A nanobody against ribosomal protein uL22

A phenylalanine on the face of a helix was the landmark of this site, an aromatic ring with small hydrophobic side chains on one side and basic ones on the other. It belonged to our target, large ribosomal subunit protein uL22 from Rickettsia canadensis. Every structure and outcome here was predicted by a model, and none was checked at the bench.

The target sequence: MVQENKNFATAKAKSIRVSPRKLNLVAAFIRNMKVSEALVQLTFSPKRIAKVVKTCLQSAIANAENNLGLDIDRLVVTKATVGKALVMKRVMPRAKGRATRINKFFSNLYITVTEKEDN

The starting nanobody: EVQLVESGGGLVQPGGSLRLSCAASGFTISSYDMSWVRQAPGKGLEWIGVIWLVGIIAYNPSLKSLVTISRDNSKNTLYLQMNSLRAEDTATYYCAREGTVDDENPGPFGFIWGQGTTVTVSS

Numbering ran sequentially along each chain, without an antibody scheme. At the outset, binder W47, V50, F109 and F111 surrounded that phenylalanine, target F44. In CDR2, W52 lay against target L39 and V40, while V54 and I56 reached target Q58, I61 and I72. Two binder acids, D33 and E98, formed salt bridges with target K54.

1. G99N+V101S, both in CDR3, ranked far below the starting design. Binder G99 had made a backbone hydrogen bond to target K51, while V101 had no steady partner. The variant could not be placed reliably on the target, so there were no new contacts to explain the drop. The starting design remained the parent sequence.

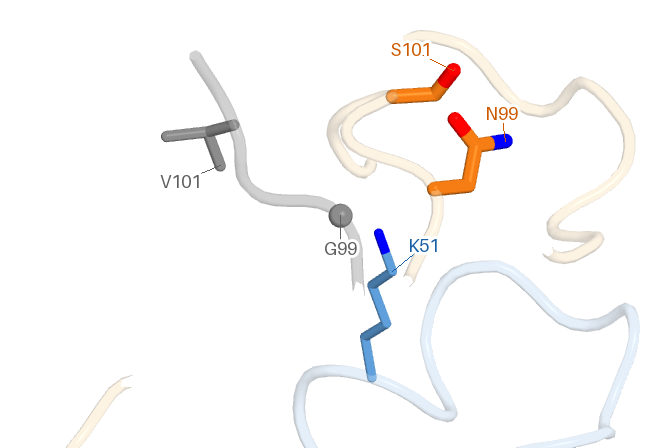
G99N+V101S near target K51, with old side chains in gray, new ones in orange and target residues in blue. Dashes in these pictures mark polar contacts in a single prediction; the discussion ignores those that don't recur across predictions.

2. With W52F+L53K in CDR2, predicted affinity was higher. Phenylalanine gave up the tryptophan's hydrogen bond to target T43, but kept target L39 and V40 and added K54. Binder K53 settled against target Q58, which leucine had only grazed. Elsewhere, binder I56 gained target S36, and binder V50 lost target F44. The smaller ring and longer neighbor may have seated the loop better, though their effects could not be separated. This variant became the parent sequence.

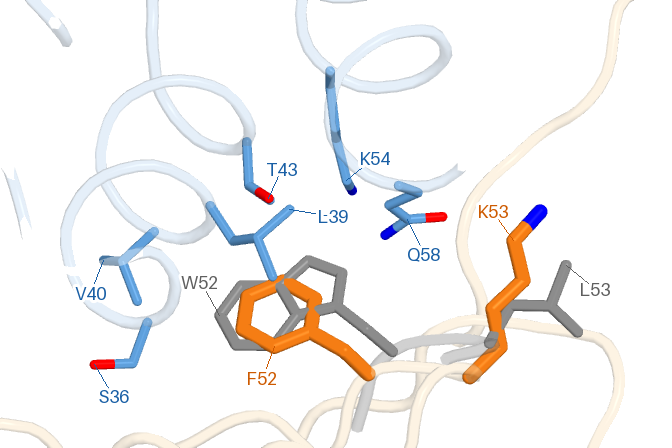
W52F+L53K with target S36, L39, V40, T43, K54 and Q58.

3. F52W+E98S scored far below the new parent sequence. Binder F52 had touched target L39, V40 and K54, and E98 in CDR3 had paired with that same lysine. Serine could not supply the charge, and tryptophan added bulk nearby, but no dependable binding geometry emerged to show which mattered.

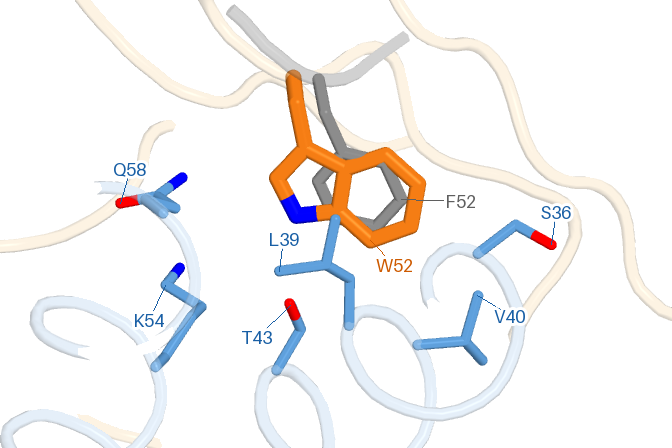
F52W among target L39, V40, T43 and K54.

4. F52W+A58S, both in CDR2, also ranked far lower. Binder A58 had only brushed target V40, part of the hydrophobic patch under binder F52. A larger ring and a new hydroxyl might have suited that patch poorly, although the modelled complex was too uncertain to tell.

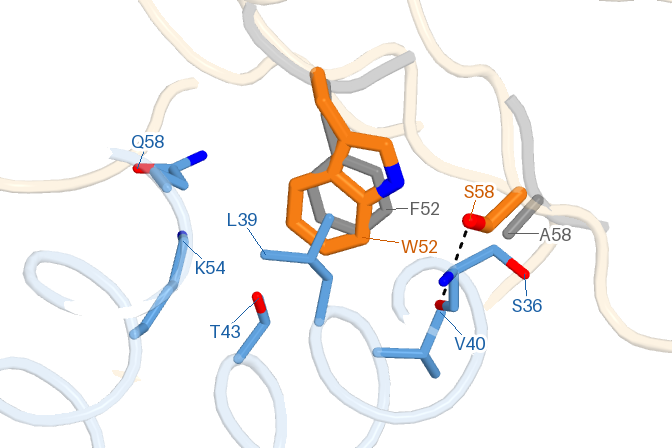
F52W beside target S36, L39, V40 and T43.

5. For K53S+G99A, predicted affinity was lower. Serine at binder position 53 scarcely reached target Q58, where lysine had made close contact. In CDR3, A99 preserved the backbone hydrogen bond to target K51. The visible loss was therefore in CDR2, a plausible cause that this pair did not isolate.

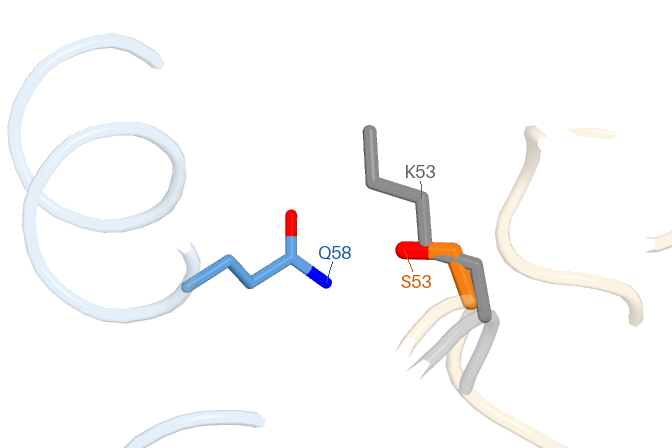
K53S next to target Q58.

6. G99A+F111G, both in CDR3, scored above the parent sequence. Removing the binder's F111 ring ended its contacts with target T43 and F44, and A99 now only skimmed target K51. Binder W47 lost target V40, and binder E98 lost its salt bridge to target K54. In exchange, binder V101 came to rest on target K51 and V52, and binder P106 on target R48. Perhaps the loop had rearranged to lay nonpolar side chains along the carbon stems of those basic residues. Both mutations joined the parent sequence.

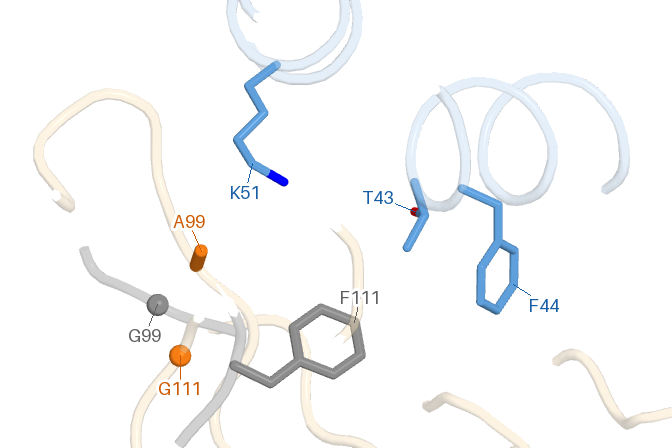
G99A+F111G with target T43, F44 and K51.

7. F52G+P106L ranked far below this updated parent sequence. Glycine removed the CDR2 ring that had covered target L39 and V40, while leucine replaced the rigid CDR3 proline beside target R48. Either could have been costly, and the prediction offered no trustworthy arrangement for judging between them.

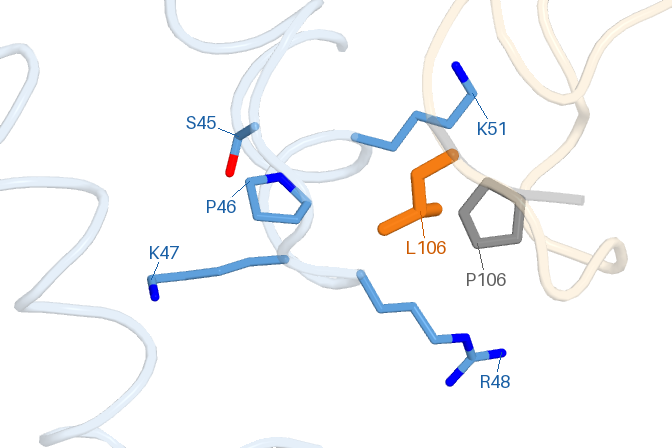
P106L near target S45, P46, K47, R48 and K51.

8. F52W+K53L restored the original CDR2, and predicted affinity was far lower. Locally, little looked amiss: binder W52 held target L39 and V40 and regained its hydrogen bond to T43, while binder L53 lay against target Q58. Binder E98 even recovered its salt bridge to target K54. However, binder V101 lost target V52 and binder P106 lost target R48, suggesting that the residues in CDR2 influenced how CDR3 sat.

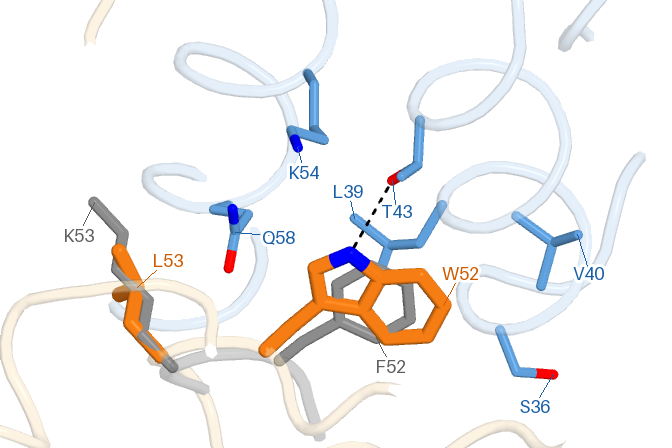
F52W+K53L facing target L39, V40, T43 and Q58.

9. D33Y+P106W scored far below the parent sequence. In CDR1, D33 had provided both a salt bridge to target K54 and a hydrogen bond to target Q58, while binder P106 had leaned on target R48. The variant found no convincing placement. Losing the charge or accommodating two large rings could each have accounted for that.

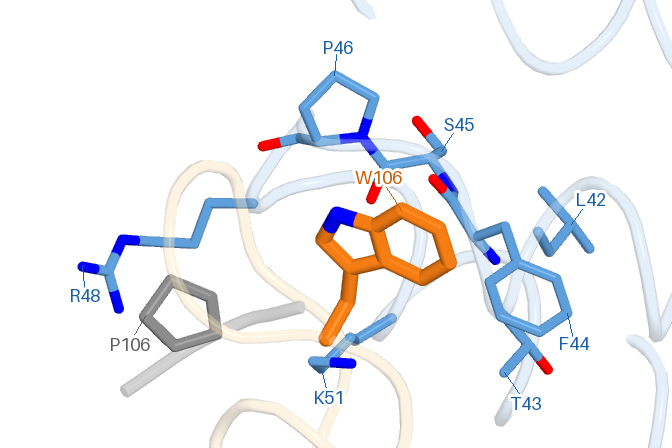
P106W, with the variant laid onto the earlier design's pose, near target F44, P46, R48 and K51.

10. Predicted affinity was far lower with I56M+P108V. In CDR2, methionine kept target S36 and I72 but traded L39 for V35. In CDR3, valine touched target F44 as proline had, and the salt bridge from binder E98 to target K54 returned. These modest changes did not explain so large a fall, though isoleucine's branched shape or proline's stiffness may have mattered.

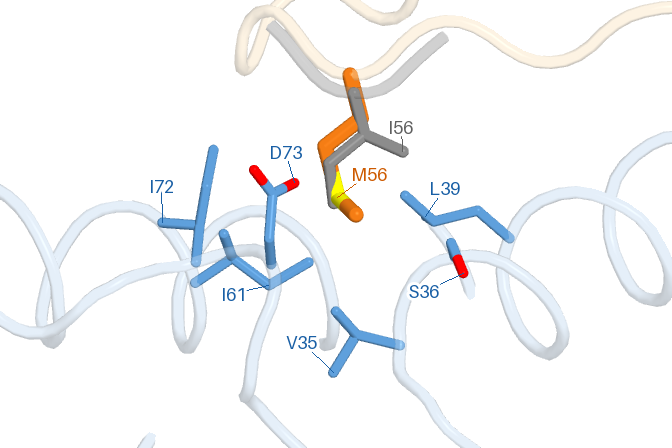
I56M among target V35, S36, L39 and I72.

11. T100Y+G107E, both in CDR3, ranked lower. Binder T100 had lightly touched target K51, and binder G107 had grazed target T43 and K51. Neither replacement found a steady partner, even though glutamate brought a negative charge to a basic neighborhood. Binder V101 lost target V52 and binder P106 lost target R48, so the cost probably lay in disturbing the surrounding loop.

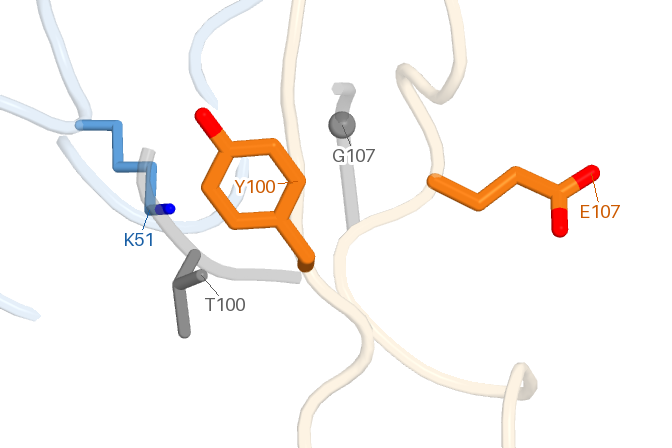
T100Y+G107E with target K51.

12. F52W+P106Y scored far below the parent sequence. Tryptophan again added a hydrogen bond to target T43, but tyrosine made only glancing contact with target R48, and binder V101 slipped off target K51. Binder E98 regained its salt bridge to target K54, and binder A99 made a backbone hydrogen bond to target K51. The added polar bonds apparently did not make up for the altered packing.

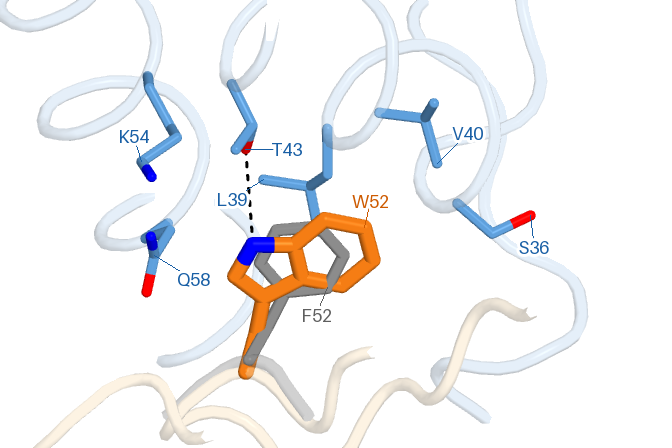
F52W with target L39, V40, T43 and K54.

13. With F52W+V101P, the ranking was again far lower. Binder W52 contacted target L39, V40 and Q58 and hydrogen-bonded to T43, and binder E98 paired with target K54. Proline at binder position 101, however, only brushed target K51, V52 and T55, and binder P106 left target R48. Loosened CDR3 packing was a reasonable suspect, although either mutation could have caused it.

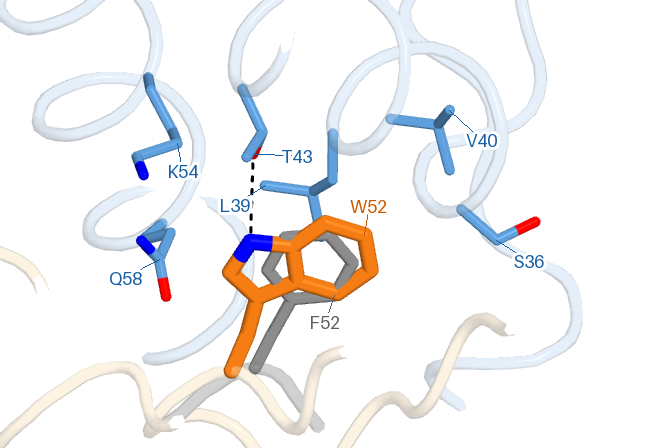
F52W alongside target L39, V40, T43 and Q58.

14. F52L+E98R gave a far lower predicted affinity. Leucine offered target L39 and V40 less surface than the aromatic ring had. Binder E98 had made only faint contact with target T43, but arginine would have put positive charge near the target's lysines. Both explanations remained conjecture, because the variant had no well-defined position on the target.

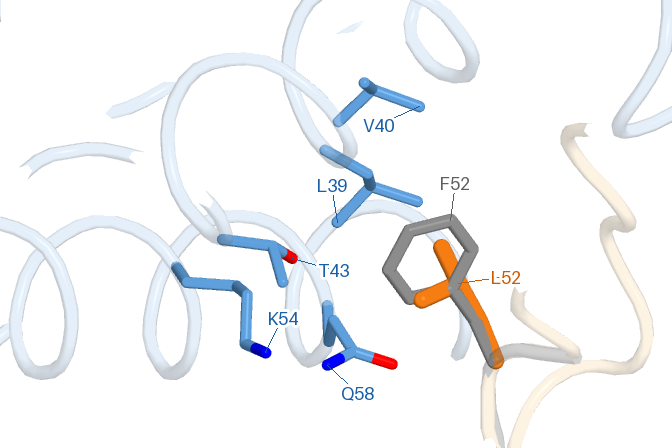
F52L, with the variant laid onto the earlier design's pose, near target L39, V40, T43 and K54.

15. K53T+T100I ranked far below the parent sequence. Binder T53 formed a hydrogen bond to target Q58 in place of lysine's packing, while binder I100 made no lasting contact. The nanobody shifted on the target, with binder V101 losing target K51 and V52 and binder P106 losing target R48. One new hydrogen bond seemed a poor exchange for those CDR3 contacts.

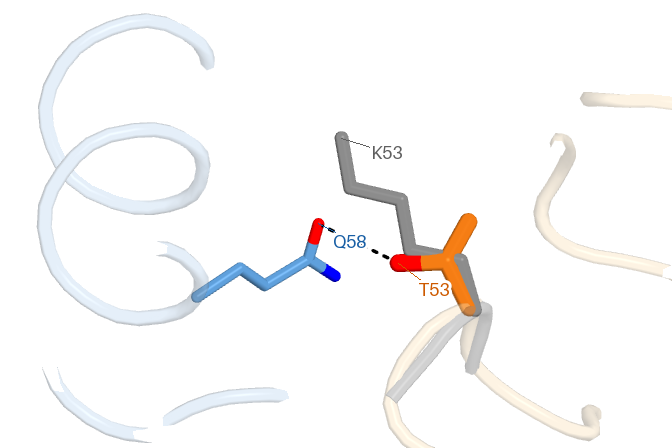
K53T beside target Q58.

The best design overall was therefore variant 6, which carried W52F+L53K+G99A+F111G. It ranked far above the start, and its interface was predicted with moderate confidence.

Its sequence: EVQLVESGGGLVQPGGSLRLSCAASGFTISSYDMSWVRQAPGKGLEWIGVIFKVGIIAYNPSLKSLVTISRDNSKNTLYLQMNSLRAEDTATYYCAREATVDDENPGPFGGIWGQGTTVTVSS

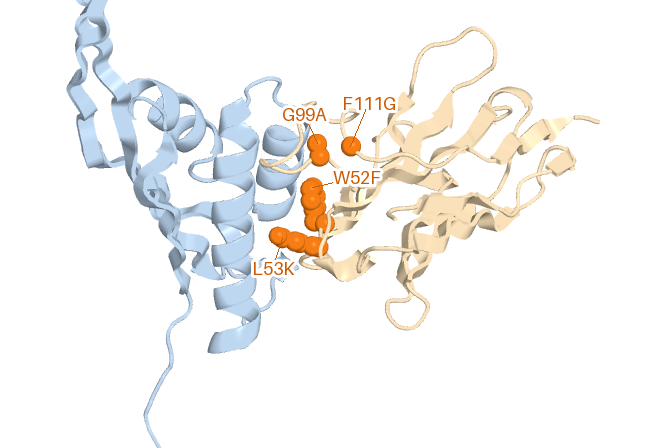
The whole final complex, with the target in pale blue, the binder in pale orange and side chains that differ from the start as orange spheres.

So what did this target want from a binder? The predictions favored an acid at binder position 33, serving target K54 and Q58, and a phenylalanine at 52 over target L39 and V40. Beside them, they favored the long binder K53 against target Q58, and branched hydrophobic residues at 54 and 56 against target I61, L39 and I72. Binder W47 and P108 covered target F44, while compact, nonpolar V101 and P106 in CDR3 lay along target K51, V52 and R48.

The predictions disfavored variants that replaced binder F52 with tryptophan, leucine or glycine, shortened K53, or put bulk at 100 or 106, although each of those mutations came with a second one. Above all, they favored preserving the CDR3 packing: variants that loosened it ranked lower, even when they gained a hydrogen bond or a salt bridge.